# Antibody side chains at the surface of a Paenibacillus N-acetyltransferase

This site on a Paenibacillus N-acetyltransferase mixes nonpolar side chains with acidic and basic ones across helices, strands and loops. A binder has to cover the oily groups without burying charges or backbone amides that lack a partner. All structures and binding effects described here were predicted from models, not measured.

Target: MNECQLTAQDTTNFDADDEWGKRKDCFTIERNTNEETMVSIPEELSKMQHRIRQAGLLDSNEVGRLFNEYRMFYNQNADIEAARQYIRERMEGHESVILVAEKPISNGFICTGLVQLYPSFSSVSMGPVWVLNDLYVHPDYRQQGIARKLLQAAKQLASERGVLRISLSTELSNKQAQALYESEGYAQDTKFMYYELNV

Starting antibody Fv: VH: EVQLQQSGPELVKPGASVKISCKTSGYNFTDYNMYWVKQSLGKSLEWIGGNNPEYDETTYKQFFKGKATLTVDKSSSTAYMELRSLTSEDSAVYYCARDGKGRPYAMDFWGQGTSVTVSS VL: DIVMTQSQKFMSTSVGDRVSVTCKSSQNILTSVAWYQQKPGQSPKALIYSAEIRDSGVPDHFTGSGSGTDFTLTISNVQSADLAEYFCQQDFVDPSTFGGGTKLEIK

The predicted pose of the binder on its target:
Amino acid sequence: MNECQLTAQDTTNFDADDEWGKRKDCFTIERNTNEETMVSIPEELSKMQHRIRQAGLLDSNEVGRLFNEYRMFYNQNADIEAARQYIRERMEGHESVILVAEKPISNGFICTGLVQLYPSFSSVSMGPVWVLNDLYVHPDYRQQGIARKLLQAAKQLASERGVLRISLSTELSNKQAQALYESEGYAQDTKFMYYELNV
Amino acid sequence: EVQLQQSGPELVKPGASVKISCKTSGYNFTDYNMYWVKQSLGKSLEWIGGNNPEYDETTYKQFFKGKATLTVDKSSSTAYMELRSLTSEDSAVYYCARDGKGRPYAMDFWGQGTSVTVSS
Amino acid sequence: DIVMTQSQKFMSTSVGDRVSVTCKSSQNILTSVAWYQQKPGQSPKALIYSAEIRDSGVPDHFTGSGSGTDFTLTISNVQSADLAEYFCQQDFVDPSTFGGGTKLEIK
Repeated sequence: MNECQLTAQDTTNFDADDEWGKRKDCFTIERNTNEETMVSIPEELSKMQHRIRQAGLLDSNEVGRLFNEYRMFYNQNADIEAARQYIRERMEGHESVILVAEKPISNGFICTGLVQLYPSFSSVSMGPVWVLNDLYVHPDYRQQGIARKLLQAAKQLASERGVLRISLSTELSNKQAQALYESEGYAQDTKFMYYELNV
Repeated sequence: EVQLQQSGPELVKPGASVKISCKTSGYNFTDYNMYWVKQSLGKSLEWIGGNNPEYDETTYKQFFKGKATLTVDKSSSTAYMELRSLTSEDSAVYYCARDGKGRPYAMDFWGQGTSVTVSS
Repeated sequence: DIVMTQSQKFMSTSVGDRVSVTCKSSQNILTSVAWYQQKPGQSPKALIYSAEIRDSGVPDHFTGSGSGTDFTLTISNVQSADLAEYFCQQDFVDPSTFGGGTKLEIK
């Protein structure tokens, strides 16, 4: 089951059972409780915007941790080793493209979001397409335009690699995700029905 | 003070192997990735690959798979690169350089370089 | 692999001049560019990361600019200590790749 999920831009949609602020171990965040270091934060750090880059194999464990968090939004049990293995296998097999968003802080970096795209093909167009399957922004960093930056980076990268289009799906009830995709130029497909068969 | 101290110059025969060390100090070794870079005379810098010591992960540029073996020893905060089956094309200066898994997004500290000369 | 091109192999200048070192990537890499300085007999030293952010301790007469495919390192008041070779590097995707370098000389 391919599920595309956007959780980044709507902090009001999380109920209290999704207390993401307590899951700082999902990121490389060091809690900054040393008041001396707070007054010495370099000006350059305070002005840095999120970076978008493609994740590589040396990121597989950190991406896997964030992917585990993402899966728990879909009511899956936490299984960090399975998540890490899944991500590593996709990277080693060249079966996904993963972009990450990162923000510097005084004691390190915070991985704040990811987008995972699965390469596929269009037979009619005889060319490559990407399926945007996972889009996730950590709850503590929502409403900062991170999901939009990830979408824009994915579009730019797809264009550079000759990818003909990006397709995705989202829940009918997720109006905020629909508005985001439409604002970034995605058009609702009204021509095809999609069927699944459990095997 | 962050320091990366590489082992000394190597003069070797074709077909031999060499193992270059990169001993680090002044920071927590597992907080940063360690990369290796080749610089041939009159040529640019070429990324070889690296280690993530926190998770004991390794990556290689495809050309260097089979040529280089990259390892770390967390207990001594030391990275190693072994180059095997050396030819004259392997003659270069080799650098270790750390790069943040966090800040900054550049190789901010480099070793002094290790000259490898493969004599005919 | 992403190719980083520095079309200027050599640049001659005088102390006090303003010079611009250019770098072009074969693909859009957003702002994922770093710049390095290498003086003769020394290892490279980071100057700029993320296209425009100076590394700690780098003098402010070094400035970086650009996004997408075209990137520039500007040295606004060349000093004798700036005589070096300059390299760009993309860190957008593995394997990371470097430009061919630009040697800055004084006549």

Binder residues are marked HC (heavy chain) or LC (light chain), and unmarked residues belong to the target. Numbering is sequential along each chain. Each step mutated the reference, meaning the best design up to that point.

## LC loops and HC CDR-H2 and CDR-H3

Step 1 combined LC Asn28Gly and LC Phe92Tyr. LC Asn28 had rested against Glu160 and hydrogen-bonded to it through its own backbone. LC Phe92 had lain against Arg53 and Leu157, with a backbone-to-backbone bond to Gln54. The variant was predicted to bind far more weakly than the reference and was dropped. It could not be placed reliably, so any penalty from a more flexible loop or a buried hydroxyl remained conjecture.

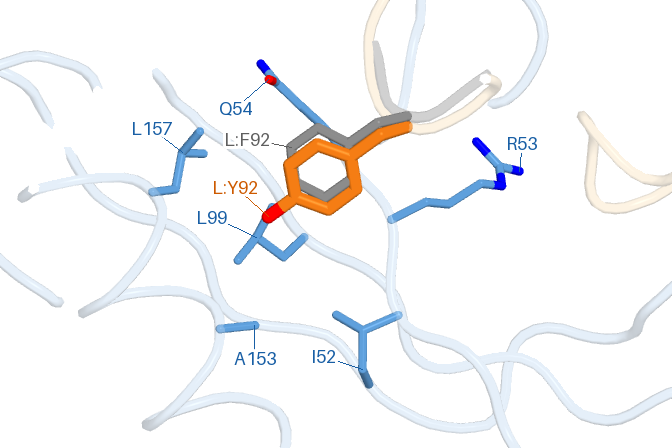
LC Phe92Tyr near Arg53, Gln54 and Leu157, with the old side chain gray, the new one orange and target residues blue. Throughout, dashed lines are the polar contacts of just the one model drawn; the text follows the consensus of the predictions, so the two can differ.

Step 2 introduced HC Tyr55Ser and HC Gly102Tyr. HC Tyr55 had contacted Asn61 and Arg84 and hydrogen-bonded to Arg65, while HC Gly102 had only grazed Phe109. The pair reinforced the predicted interaction, and the variant became the reference. HC Ser55 kept only Asn61, and HC Glu57 traded its hydrogen bonds for contact with Leu57 and Arg88. HC Tyr102 settled against Phe109 and Ile110, and this nonpolar burial may have outweighed the losses.

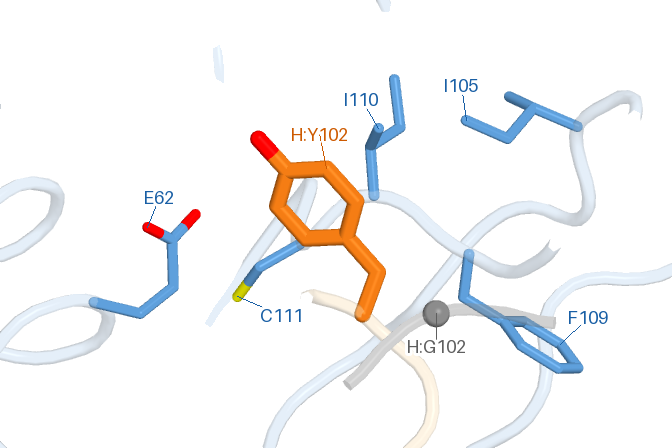
HC Gly102Tyr near Phe109 and Ile110.

Step 3 paired HC Gly50Leu with HC Ser55Thr. HC Gly50 had sat at the edge of Leu58, and HC Ser55 against Asn61. Predicted engagement of the target waned sharply, and the reference stood. No dependable pose emerged. Both mutations added bulk, suggesting crowding in CDR-H2.

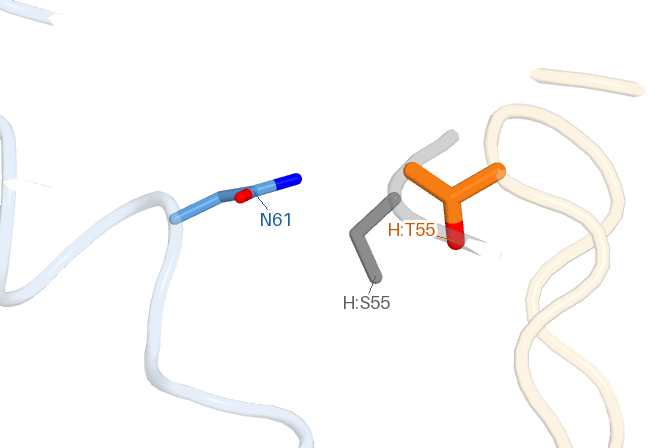
HC Ser55Thr beside Asn61.

Step 4 tested HC Asn52Ala and HC Glu54Asp. HC Asn52 had contacted Leu58 and hydrogen-bonded to its backbone, while HC Glu54 had brushed Asn61. Taken together, the mutations appeared binding-neutral in the model and were not kept. HC Ala52 retained the Leu58 contact and HC Asp54 bonded to Asn61, so one hydrogen bond may have replaced another.

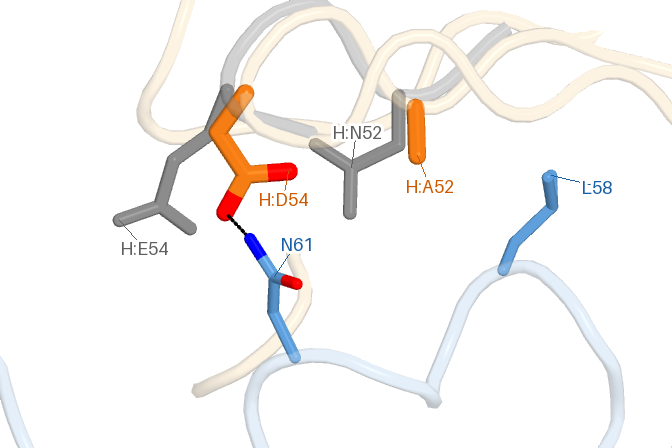
HC Asn52Ala and HC Glu54Asp with Leu58 and Asn61.

## The Arg51–Gln54 strand and its surroundings

Step 5 combined HC Tyr102Asn and LC Ser32Asn. The tyrosine had covered Phe109 and Ile110, and the serine had just reached Ile52 and Arg53. In this model, the pair left the binder better at binding the target, and both were carried forward. HC Asn102 made only glancing contacts, but LC Asn32 hydrogen-bonded to Arg51 and the Ile52 backbone. The longer amide seemed suited to this polar strand edge, perhaps enough to offset the lost ring.

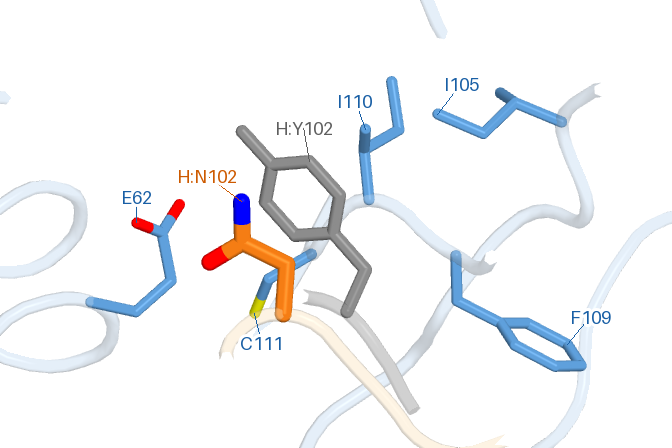
HC Tyr102Asn near Glu62, Phe109 and Ile110.

Step 6 introduced LC Phe92Trp and LC Asp94Arg. The phenylalanine had lain against Arg53 and Leu157, and the aspartate had skirted Gly56 and Leu57. Against the reference, predicted binding was much weaker, and the variant was discarded. LC Trp92 additionally reached Leu99 and LC Arg94 found no stable partner, while Arg51 lost its contacts with LC Asn32 and HC Pro104. The larger ring or the reversed charge may have disturbed the fit along the strand.

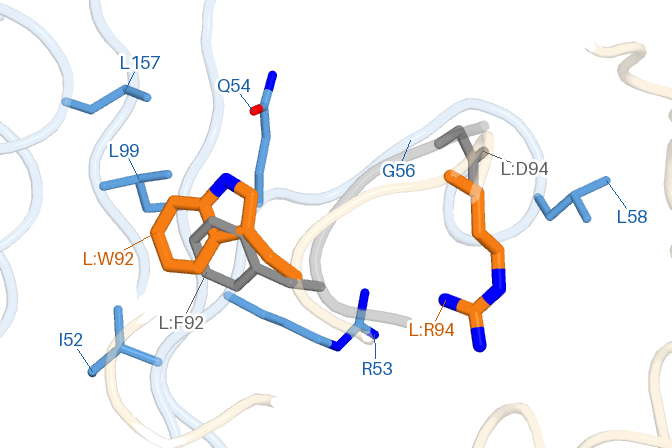
LC Phe92Trp and LC Asp94Arg near Arg53, Gln54, Gly56, Leu99 and Leu157.

Step 7 paired HC Asn102Tyr with LC Asp94Glu. The asparagine had grazed Glu62, Glu102 and Phe109, and the aspartate Gly56 and Leu57. With these mutations, the predicted interaction was reinforced, giving a new reference. The binder shifted, and the restored tyrosine now lay against Met38, Leu45, Pro104 and Gly108, while LC Glu94 stayed peripheral. Filling this largely nonpolar patch was a plausible source of the gain, although neither mutation was tested alone.

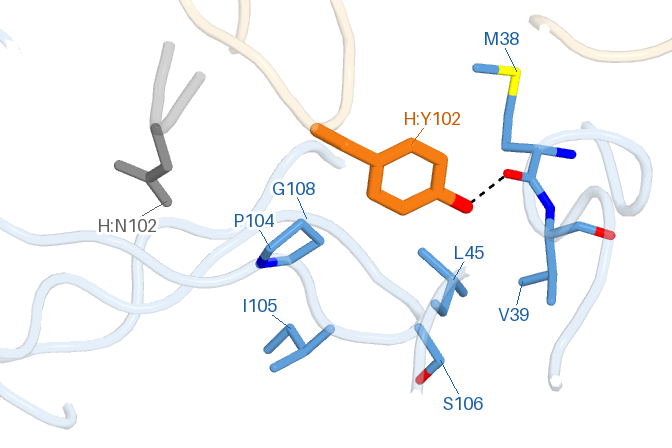
HC Asn102Tyr near Met38, Leu45, Pro104 and Gly108, with the old binder laid onto the new pose.

## Around Leu58 and Arg51

Step 8 tested HC Gly50Asp and LC Ser56Gly. The glycine had marginally contacted Leu58, and the serine had no consistent partner. Modelled engagement fell steeply, and the reference was retained. HC Asp50 pressed against Leu58, the pose moved and HC Asn52 lost hold of that leucine. LC Gly56 remained unengaged. A carboxylate is a poor neighbor for leucine, though bulk alone may have mattered, given step 3.

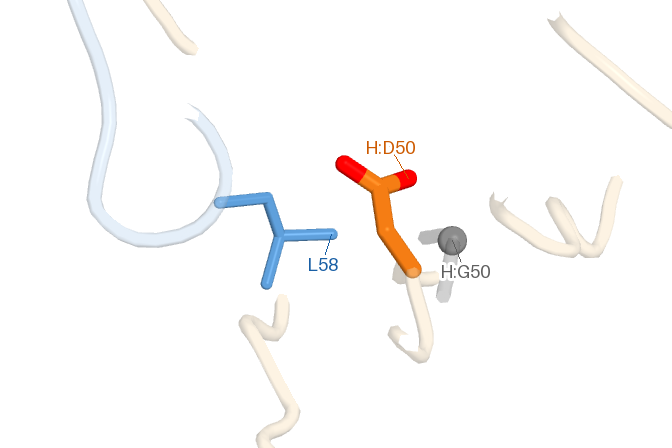
HC Gly50Asp beside Leu58.

Step 9 combined HC Asn28Gln and LC Asp91Ile. The asparagine had brushed target Asn32, whereas the aspartate had held Arg51 through a salt bridge and a backbone hydrogen bond. Together they appeared strongly to disfavor predicted binding and were set aside. HC Gln28 made no lasting contact, LC Ile91 formed neither bond, and the shifted pose drew HC Tyr102 off Pro104 and Gly108. Depriving Arg51 of its countercharge was the likelier cause.

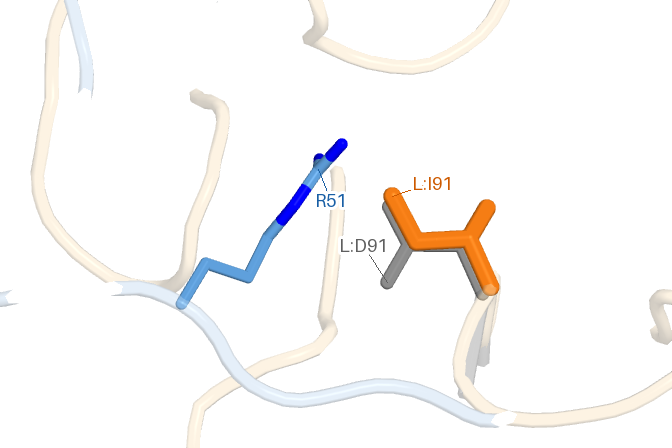
LC Asp91Ile beside Arg51.

Step 10 introduced LC Leu30Phe and LC Asp91Tyr. The leucine had rested on Ile52, and the aspartate had paired with Arg51. In the model, the mutations left the binder worse at binding, and neither was kept. LC Phe30 contacted Ala153 instead, LC Tyr91 only skimmed Arg53, and Arg51 also lost its hydrogen bonds to HC Pro104 and LC Asn32. As in step 9, the acid appeared to support a wider network.

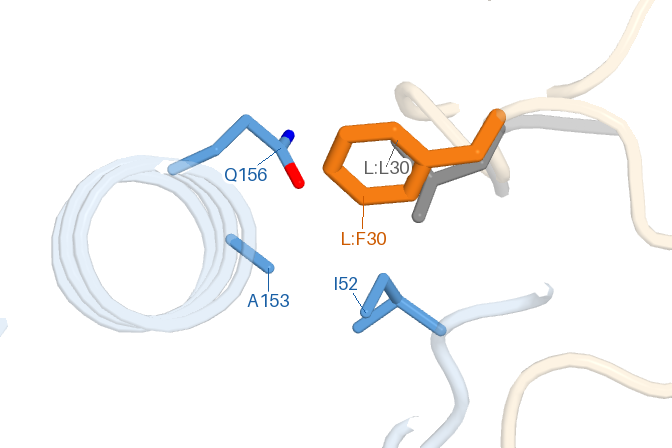
LC Leu30Phe near Ile52, Ala153 and Gln156.

Step 11 paired HC Thr59Val with LC Asn32Arg. The threonine had contacted Leu58, and the asparagine had bonded to Arg51 and the Ile52 backbone. The variant was expected to bind far more weakly than the reference, which stood. Its placement was too uncertain to assign contacts, but a long cation beside Arg51 and Arg53 could have caused both repulsion and crowding.

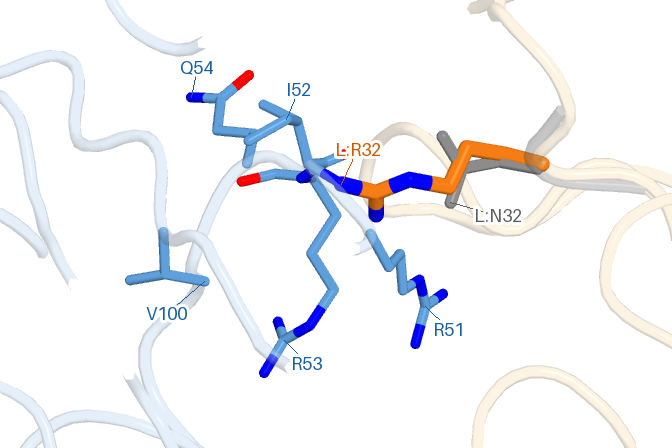
LC Asn32Arg near Arg51, Ile52 and Arg53, with the variant laid onto the earlier design's pose.

Step 12 tested HC Gly50Leu and LC Ser50His, whose original residues had lightly touched Leu58 and Met48, respectively. The pair severely undermined the predicted interaction and was dropped. HC Leu50 met Leu58 and LC His50 met Arg51, but the binder moved, costing Leu58 its bond to HC Asn52 and its contact with HC Thr59. Polar and nonpolar replacements of HC Gly50 had now accompanied large losses, suggesting too little room for either.

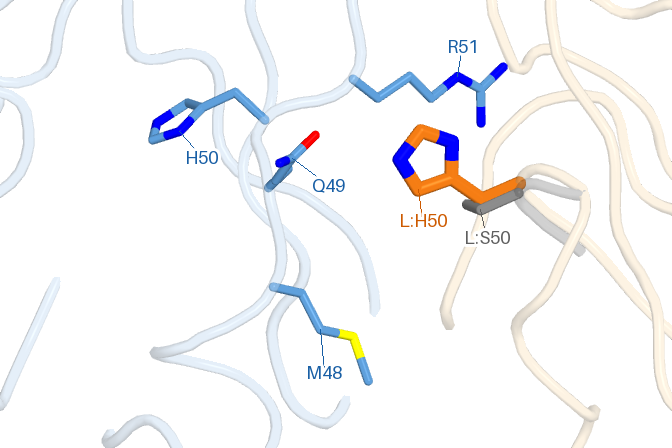
LC Ser50His near Met48 and Arg51.

## The rim and CDR-L3

Step 13 combined HC Asp108Glu and LC Asn28Phe. The aspartate had no persistent target contact, and the asparagine had leaned on Gln156. Predicted engagement waned, and the reference was unchanged. HC Glu108 stayed unengaged, while LC Phe28 spanned Gln156 and Glu160, and LC Gln27 lost Glu160. LC Glu94 gained a bond to the Leu57 backbone but approached Asp59. That repulsion, or a ring on a polar surface, might have contributed, though the contacts gave no clear explanation.

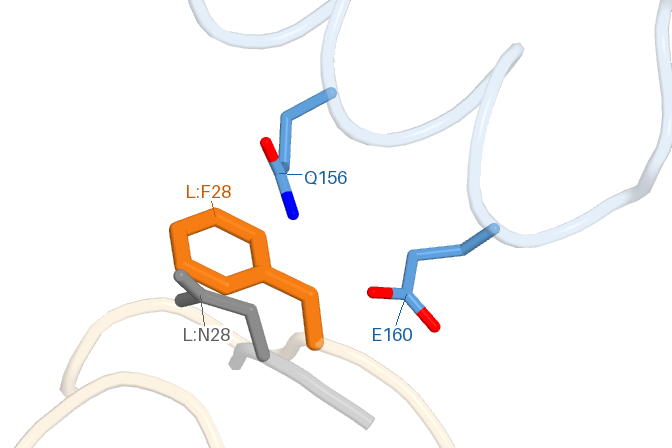
LC Asn28Phe beside Gln156 and Glu160.

Step 14 introduced HC Tyr32Phe and LC Leu30Ile. The tyrosine had lain against Arg31 and bonded to its backbone, and the leucine had contacted Ile52. Jointly they appeared neutral for predicted binding and were not adopted. Both new side chains kept their packing partners, suggesting that shape mattered more than the lost hydroxyl. Glu35 gained a salt bridge with HC Arg98 but also neared the like-charged HC Asp108.

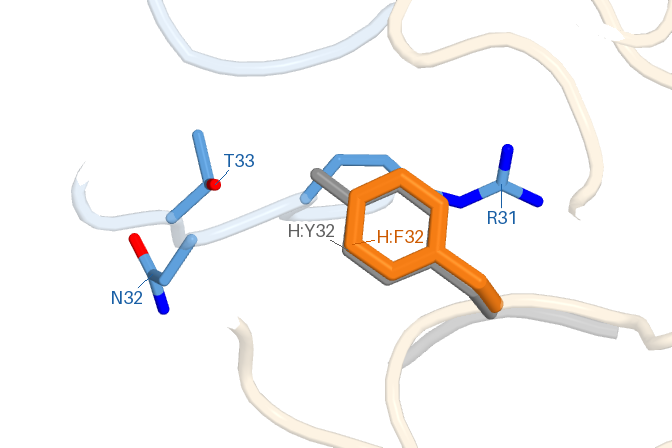
HC Tyr32Phe near target Arg31, Asn32 and Thr33.

Step 15 paired HC Thr58Asp with LC Phe92Gly. The threonine had grazed Leu57 and Leu58, and the phenylalanine had covered Ile52 and Arg53 while bonding to the Gln54 backbone. In this model, the pair left the binder worse at binding and was discarded. HC Asp58 remained marginal, and HC Glu57 lost its packing against Arg88. LC Gly92 kept the backbone bond, so the missing ring probably contributed.

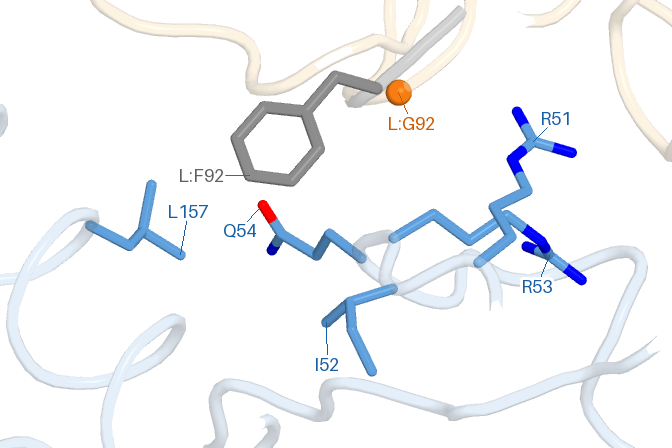
LC Phe92Gly near Ile52, Arg53 and Gln54.

## What the predictions favor at this site

The best design was the step 7 variant, carrying HC Tyr55Ser, HC Gly102Tyr, LC Ser32Asn and LC Asp94Glu. It had a confidently modelled interface and was predicted to bind far better than the starting antibody.

Final design: VH: EVQLQQSGPELVKPGASVKISCKTSGYNFTDYNMYWVKQSLGKSLEWIGGNNPESDETTYKQFFKGKATLTVDKSSSTAYMELRSLTSEDSAVYYCARDGKYRPYAMDFWGQGTSVTVSS VL: DIVMTQSQKFMSTSVGDRVSVTCKSSQNILTNVAWYQQKPGQSPKALIYSAEIRDSGVPDHFTGSGSGTDFTLTISNVQSADLAEYFCQQDFVEPSTFGGGTKLEIK

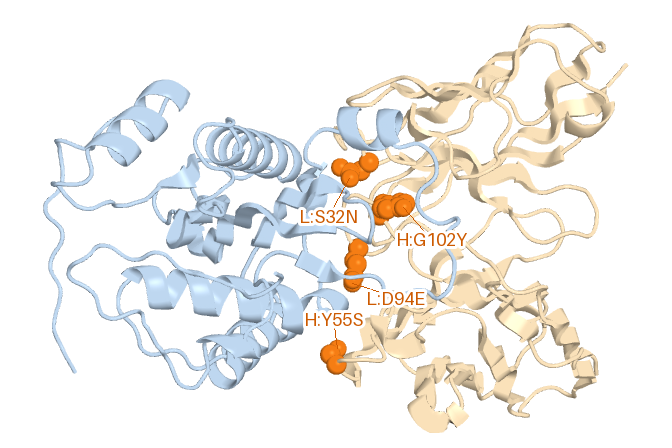
The final complex, with the target pale blue, the binder pale orange and side chains that differ from the start as orange spheres.

Because mutations came in pairs, these positional preferences are inferences. Along the Arg51–Gln54 strand, the predictions favored an acid at LC 91 for Arg51, a neutral amide at LC 32, and leucine or isoleucine at LC 30 for Ile52. At LC 92, phenylalanine fared better than tyrosine, tryptophan or glycine. Elsewhere they favored tyrosine at HC 102 over Met38 and Leu45, and glycine at HC 50, leaving HC Asn33, Asn52, Glu57 and Thr59 to surround Leu58. Serine sufficed at HC 55, and alanine at HC 52 and phenylalanine at HC 32 appeared tolerable.

The predictions argued against adding bulk at HC 50, removing the countercharge to Arg51, and placing arginine at LC 32 or LC 94. Extra contacts were not favored when they came at the expense of those around Arg51 and Leu58.